Student: The target is a VOC domain-containing protein from Paenibacillus.

Target sequence: MAQKLTGQFGIMLRVRDLEQASSWYCLHLGFTLGPHDFHDFAELHINGRNVLHLLKSDGSTPMTEPNFGLYVNDAESLHKSLKESGVKVTDMIRRSDHAEFFVTDPDGNTLGLTQWF

Starting minibinder: SLRLAPYARFVVAGKEDADEVRAMLDRLKDRVDIPFDVEHYPDEQVARYFGAPPEDLYVISFRVGTKADSEELNDEFDELFDAMERRRAS

The predicted pose of the binder on its target:
């Protein structure tokens, strides 16, 4: 049987406003905007990889639970910067081998930010 | 700078592409502690977006618990991303 290889994969998030959400992720978390149609979808890249696919919520699609985390070089600095910018963040959780906190985007999607020591 | 972290929930279109990700994770389990699950993900919106039938969508969830394991996983993901990008471009 012939192998069917699509190459389509990624992390899916639903957002109400694709342009607003794309701008939010790029501004606060350092993503870059890739191919997009703001009526339908937006690809967001991190370190040159097409990691995140934003899809337009039509109000009938439930918000998904957080689906991923990001590895950061300096969690304390990012936490301070996001909090000062008015972004919803949790308190930092500190362990001997890592620090971690969670951030919530304007649509209620949550992701983790982890610094390994 | 930001990198993909030690956990994620990836949607994959196509059983054969999903089997490749599963095989990568199975191979890693001999060297790293990486619990993972693979489940059907019959989401109509994602199906239209990826251009695949809903019955061909899978979600793969994983987490690693140490820095060293995370680095092993990211090395494997770099190769996987390269392969997937080549498939999309052809």
């Amino acid at each position: 049987m012939a192998q069917k290889l699509t190459g389509q994969f990624g992390i899916m998030l639903r957002v109400r406003d694709l342009e607003q959400a794309s701008s939010w992720y790029c501004l606060h978390l350092g993503f870059t905007l890739g191919p997009h149609d703001f009526h339908d979808f937006a690809e967001l890249h991190i370190n040159g990889r097409n990691v995140l696919h934003l899809l337009k919520s039509d109000g009938s699609t439930p918000m998904t639970e957080p689906n991923f985390g990001l590895y950061v070089n300096d969690a304390e600095s990012l936490h301070k910067s996001l909090k000062e910018s008015g972004v919803k963040v949790t308190d930092m959780i500190r362990r001997s081998d890592h620090a971690e906190f969670f951030v919530t985007d304007p649509d209620g999607n949550t992701l983790g930010l982890t610094q390994w020591f | 700078s930001l990198r993909l972290a030690p956990y994620a929930r990836f949607v994959v279109a196509g059983k054969e592409d999903a089997d490749e990700v599963r095989a990568m994770l199975d191979r890693l389990k001999d060297r790293v502690d990486i619990p993972f699950d693979v489940e059907h993900y019959p989401d109509e919106q994602v199906a239209r977006y990826f251009g695949a039938p809903p019955e061909d969508l899978y979600v793969i969830s994983f987490r690693v618990g140490t820095k060293a394991d995370s680095e092993e996983l990211n090395d494997e993901f770099d190769e996987l991303f390269d392969a997937m990008e080549r498939r999309r471009a052809s």

Tutor: All structures and binding effects here are predictions, not measurements, and may be mistaken.

Student: The first candidate changes the binder by p.Tyr7Leu, p.Ala8Val and p.Phe81Arg. Tyr7 lies against target Phe68 and Gly69, Ala8 makes little contact, and Phe81 rests on target Phe9 and Arg49. What happens?

Tutor: The modelled interface deteriorates sharply. Leu7 keeps the backbone hydrogen bond to target Gly69 but loses the ring's packing, and Arg81 puts a positive charge beside target Arg49. Either could contribute. The starting sequence remains the working design.

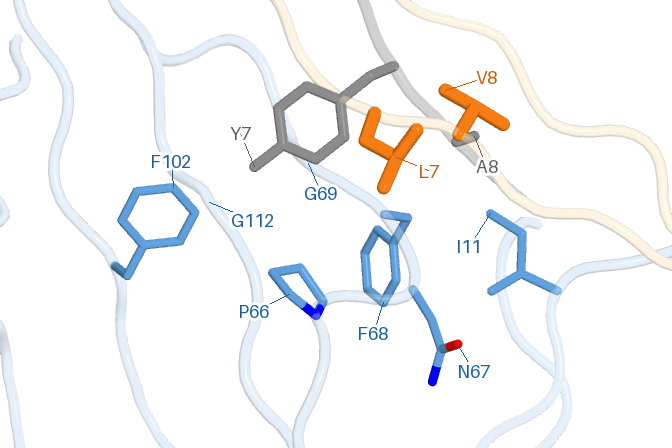
Changes p.Tyr7Leu and p.Ala8Val near target Phe68 and Gly69, with old side chains gray, new ones orange and target residues blue. These views use one predicted model apiece and draw its polar contacts as dashes; the text follows the consensus of the predictions, so the two can differ.

Student: What about p.Asp17Arg and p.Asp43Ala? Asp17 hydrogen-bonds to the target's Thr6–Gly7 loop, and Asp43 forms a salt bridge with target Arg14.

Tutor: They are predicted to impair binding severely, leaving no reliable placement for the binder. Removing two acidic anchors at once may be why.

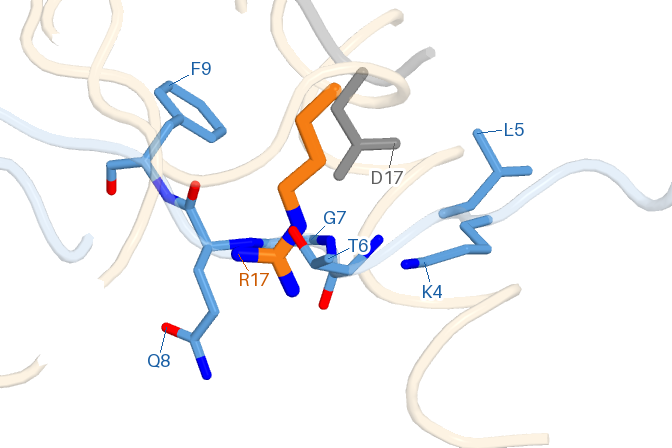
Change p.Asp17Arg, overlaid on the earlier pose, beside target Leu5, Thr6 and Gly7.

Student: Next come p.Tyr7Phe and p.Phe77Leu. Tyr7 also hydrogen-bonds to the backbone of target Gly112, while Phe77 has no consistent target contact.

Tutor: The modelled interface improves, and this becomes the working design. Phe7 gives up that bond but packs along target Pro66 through Gly69, and Leu77 stays off the target. The ring probably matters more than the hydroxyl, though neither change is tested alone.

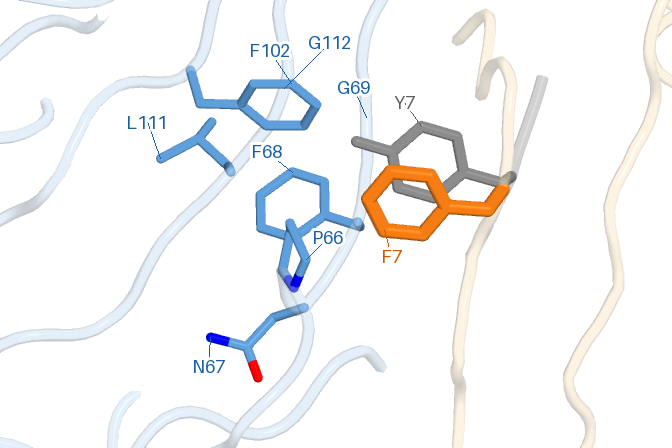
Change p.Tyr7Phe against target Pro66, Asn67, Phe68 and Gly69.

Student: And p.Val11Asn, p.Glu85Trp and p.Arg88His? On the target, Val11 touches Gly10 and Met12, Glu85 touches Phe9 and pairs with Arg49, and Arg88 lies on Gly7 and Gln8.

Tutor: This candidate is predicted to impair binding greatly. Asn11 keeps its contacts, Trp85 trades the salt bridge for a hydrogen bond to target Thr6, and His88 retains only target Gln8. The lost charge pair and a polar group against target Met12 are plausible costs.

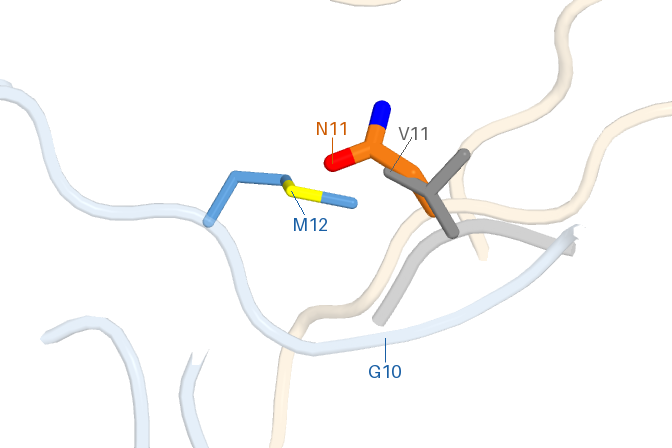
Change p.Val11Asn beside target Gly10 and Met12.

Student: How do p.Phe50His and p.Arg87Trp fare? Phe50 nestles among target Gln8, Phe9, Met12 and His53, and Arg87 leans on target Leu5.

Tutor: The modelled interface deteriorates drastically, and the binder's position becomes uncertain. Histidine may be too polar for that largely greasy patch, but the bulky tryptophan could share the blame.

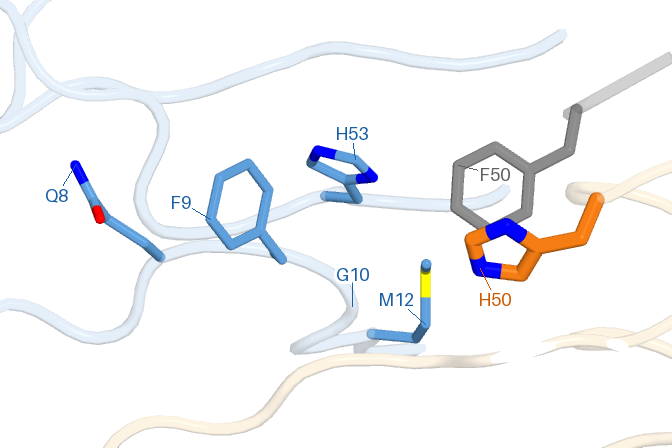
Change p.Phe50His among target Gln8, Phe9, Met12 and His53.

Student: Suppose we make p.Asp17Ser and p.Glu20Asp. Both original residues touch target Leu5, and Asp17 bonds to the backbone of target Thr6 and Gly7.

Tutor: That is predicted to impair binding. Ser17 holds only target Gly7, and Asp20 loses contact. The shorter side chains probably reach this loop less well.

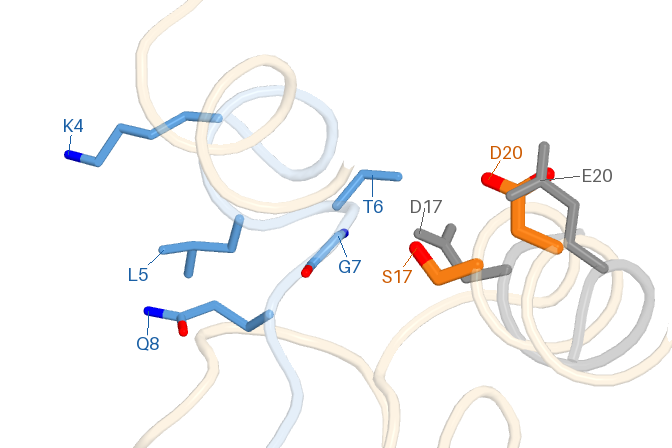
Changes p.Asp17Ser and p.Glu20Asp beside target Leu5, Thr6 and Gly7.

Student: What of p.Glu16Gln, p.Asp78Gly and p.Arg87Leu? Glu16 grazes target Lys4 and Leu5, Asp78 pairs with target Arg49, and Arg87 touches target Leu5.

Tutor: The modelled interface deteriorates badly. Leu87 still meets target Leu5, but Gln16 and Gly78 make no lasting contact, and binder Glu85 also loses its bridge to target Arg49. I suspect the lost charge pairs, and glycine may loosen the binder's helix.

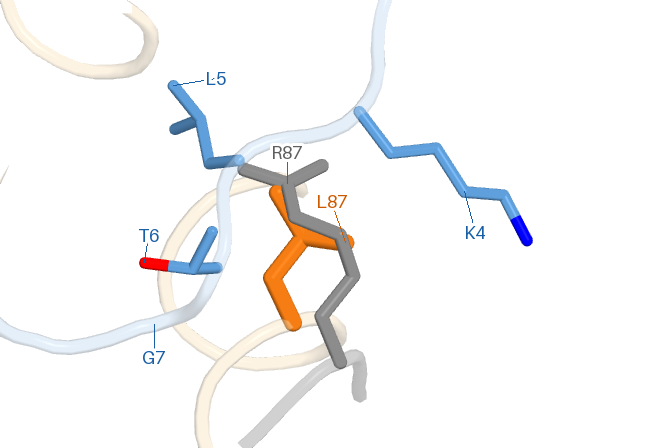
Change p.Arg87Leu near target Leu5, Thr6 and Gly7.

Student: Now take p.Phe10Ser and p.Phe81Leu. Phe10 covers target Ile11, and Phe81 contacts target Phe9 and Arg49.

Tutor: Together they are predicted to impair binding heavily. Ser10 hardly reaches the target, and Leu81 keeps only target Phe9. The binder shifts, losing backbone bonds to target Gly69 and Tyr71, so the two rings may help seat it.

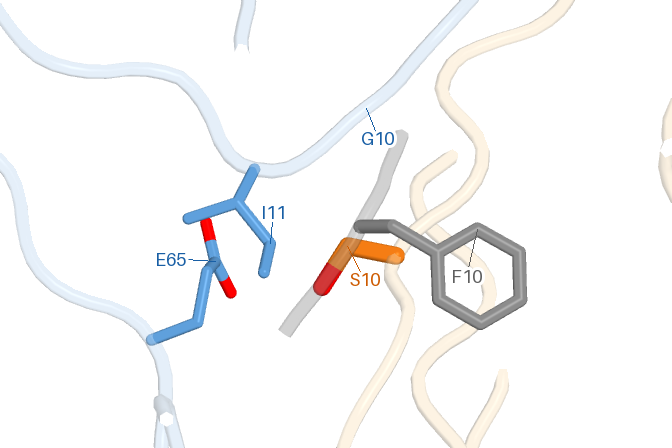
Change p.Phe10Ser near target Gly10 and Ile11.

Student: What follows from p.Pro6Leu and p.Arg87Tyr? Pro6 skims target Glu100, Thr114 and Trp116, while Arg87 rests on target Leu5.

Tutor: The modelled interface deteriorates steeply. Leu6 just brushes target Tyr71, Tyr87 has no stable contact, and binder Ala5 loses a backbone bond to target Leu70. Proline may help shape the loop between the binder's first two strands.

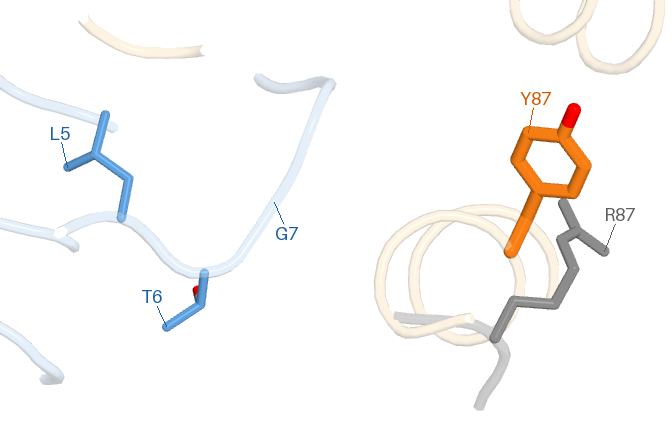
Change p.Arg87Tyr near target Leu5, Thr6 and Gly7.

Student: Consider p.Val32Ile, p.Asp37Ser and p.Tyr49His. Only Tyr49 has steady contacts, with target Met12, Phe41, Glu43, His53 and Leu55.

Tutor: The modelled interface improves, making this the working design. His49 lets go of target Met12 but keeps the rest, including hydrogen bonds to target Glu43 and His53. A smaller polar ring may suit this partly polar site, although the other two changes could help indirectly.

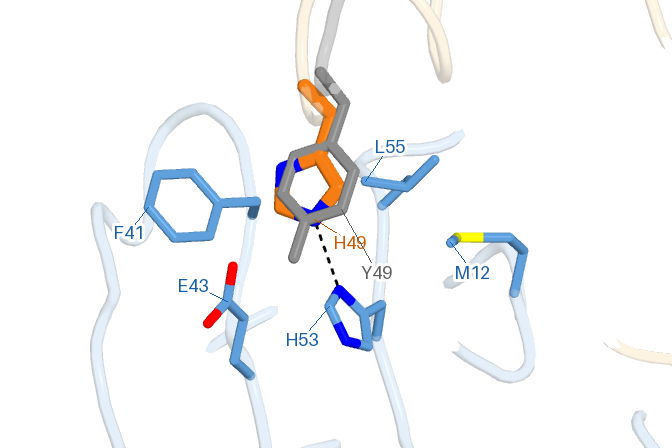
Change p.Tyr49His among target Met12, Phe41, Glu43, His53 and Leu55.

Student: What about p.Thr66Ser, p.Ser70Asn and p.Met84Ile? On the target, Thr66 grazes Trp116, Ser70 bonds to Tyr71 and touches Trp116, and Met84 lies over Gly7 and Phe9.

Tutor: They are predicted to impair binding. Ser66 remains marginal, Asn70 moves its hydrogen bond to target Trp116, and Ile84 loses target Gly7. Branched isoleucine may lack methionine's flexible reach.

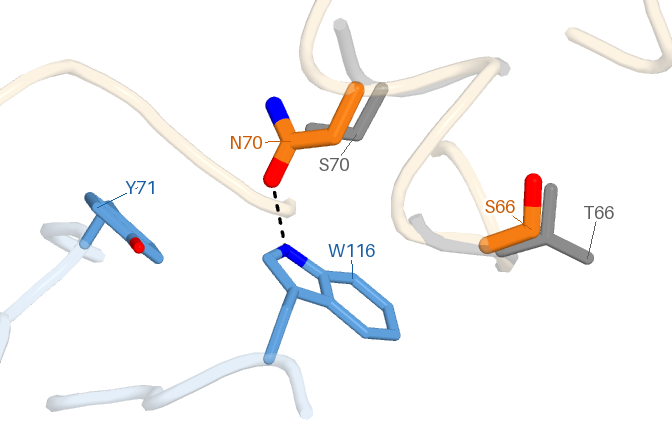
Changes p.Ser70Asn and p.Thr66Ser near target Tyr71 and Trp116.

Student: And p.Ser70Asn with p.Ile60Val and p.Arg88Ala? Ser70 contacts target Tyr71 and Trp116, Ile60 is off the interface, and Arg88 touches target Gly7 and bonds to target Gln8.

Tutor: The modelled interface holds about level, so the working design stays. Asn70 again bonds to target Trp116, and Ala88 makes only faint contact. Asn70 appears tolerated, which points the previous loss toward Ile84 or Ser66.

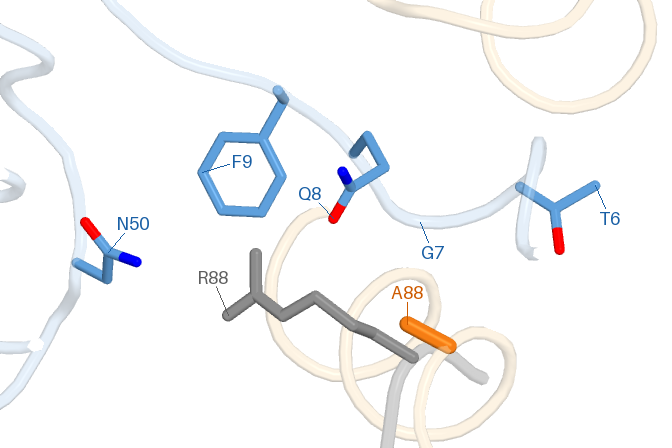
Change p.Arg88Ala near target Thr6, Gly7 and Gln8.

Student: What if p.Ser70Asn comes with p.Gly65Thr and p.Ser90Gln? Gly65 brushes target Trp116 near Ser70, and Ser90 has no regular partner.

Tutor: Predicted binding is essentially unchanged, and nothing carries forward. Asn70 bonds as before, Thr65 skims target Asp97 and Trp116, and Gln90 stays free. This edge seems to accept small polar residues.

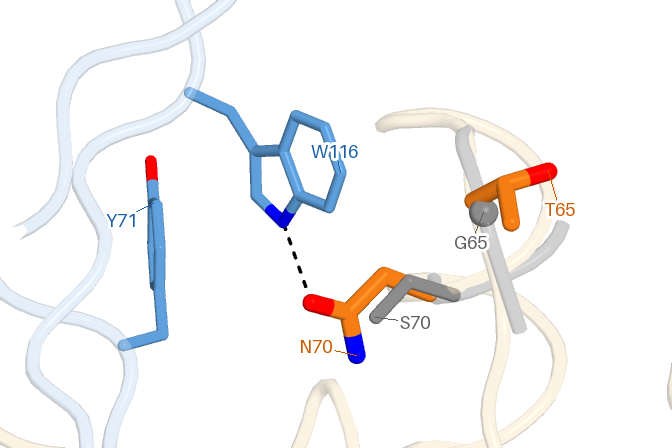
Changes p.Ser70Asn and p.Gly65Thr near target Tyr71 and Trp116.

Student: How about just p.Arg88Ala and p.Ser90Gln? Of the original pair, only Arg88 touches the target, at Gly7 and Gln8.

Tutor: The modelled interface again fares about the same, so we keep the working design. Neither new residue holds a contact, suggesting that Arg88's hydrogen bond adds little.

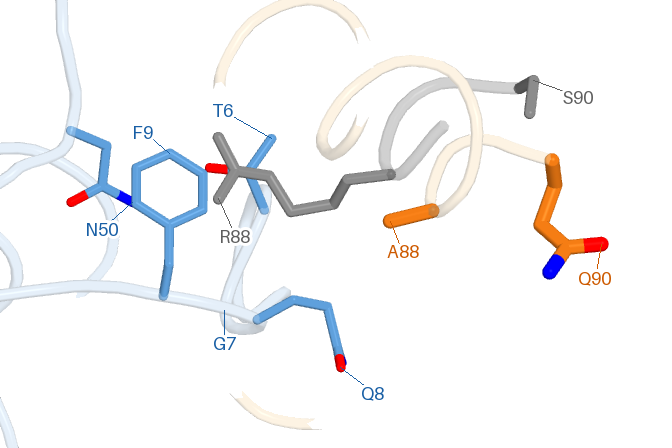
Changes p.Arg88Ala and p.Ser90Gln near target Gly7 and Gln8.

Student: Then p.Arg3Lys, p.Ala8Val and p.Gly65Pro? Arg3 packs and pairs backbones with target Tyr71, Ala8 grazes target Asn67 and Phe68, and Gly65 grazes target Trp116.

Tutor: These are predicted to impair binding. The contacts stay much the same and don't explain the loss.

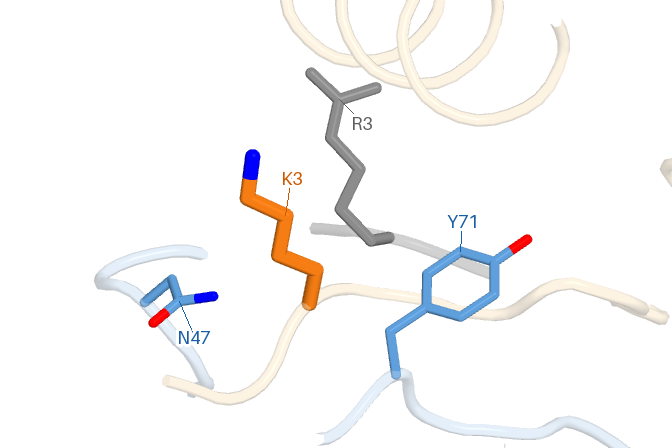
Change p.Arg3Lys near target Asn47 and Tyr71.

Student: And p.Leu2Lys, p.Arg3Lys and p.Phe7Leu? On the target, Leu2 meets Arg49 and Val51, Arg3 meets Tyr71, and Phe7 runs along Pro66 to Gly69.

Tutor: The modelled interface deteriorates greatly. Both lysines lose contact, and Leu7 scarcely touches the target. Target Arg49 may repel Lys2, and both candidates with Leu7 fare poorly, consistent with a preference for a ring there.

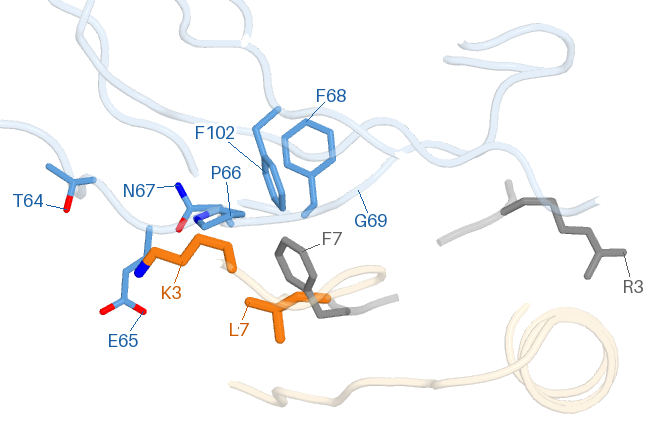
Changes p.Phe7Leu and p.Arg3Lys, with target Pro66, Asn67, Phe68 and Gly69.

Student: Which design comes out best overall?

Tutor: The working design, with p.Tyr7Phe, p.Val32Ile, p.Asp37Ser, p.Tyr49His and p.Phe77Leu. Its modelled interface improves greatly over the start and is confidently predicted.

Final sequence: SLRLAPFARFVVAGKEDADEVRAMLDRLKDRIDIPFSVEHYPDEQVARHFGAPPEDLYVISFRVGTKADSEELNDELDELFDAMERRRAS

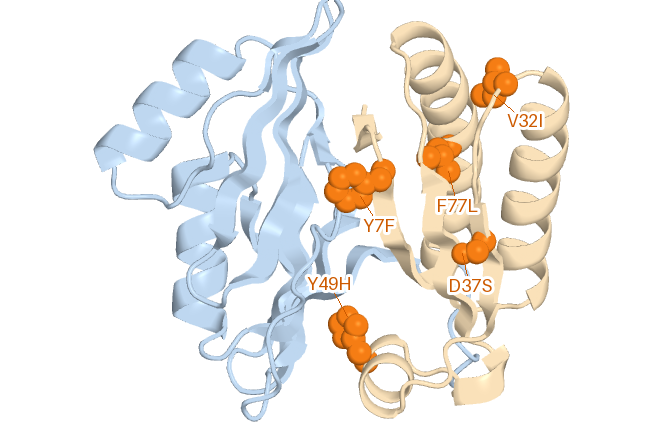
The final complex, with the target pale blue, the binder pale orange and changed side chains as orange spheres.

Student: So what does this target want from a binder?

Tutor: The predictions favor binder strands that pair backbones with target Gln8, Gly10, Asn67, Gly69 and Tyr71. They favor phenylalanine at binder positions 7, 10, 50 and 81, with Val11 and Met84 adding greasy contact at target Met12 and Phe9. Binder position 49 suits a hydrogen-bonding ring such as histidine. Acidic residues belong at binder 78, 82 and 85 around target Arg49, at 43 facing target Arg14, and at 17 beside target Gly7.

They disfavor positive charge near target Arg49, removing those acids, and swapping the phenylalanines for leucine or polar residues. Binder Pro6 and Arg87 are safest kept, while positions 70, 88 and 90 look more forgiving. Since every candidate combines changes, each single-position preference remains an inference.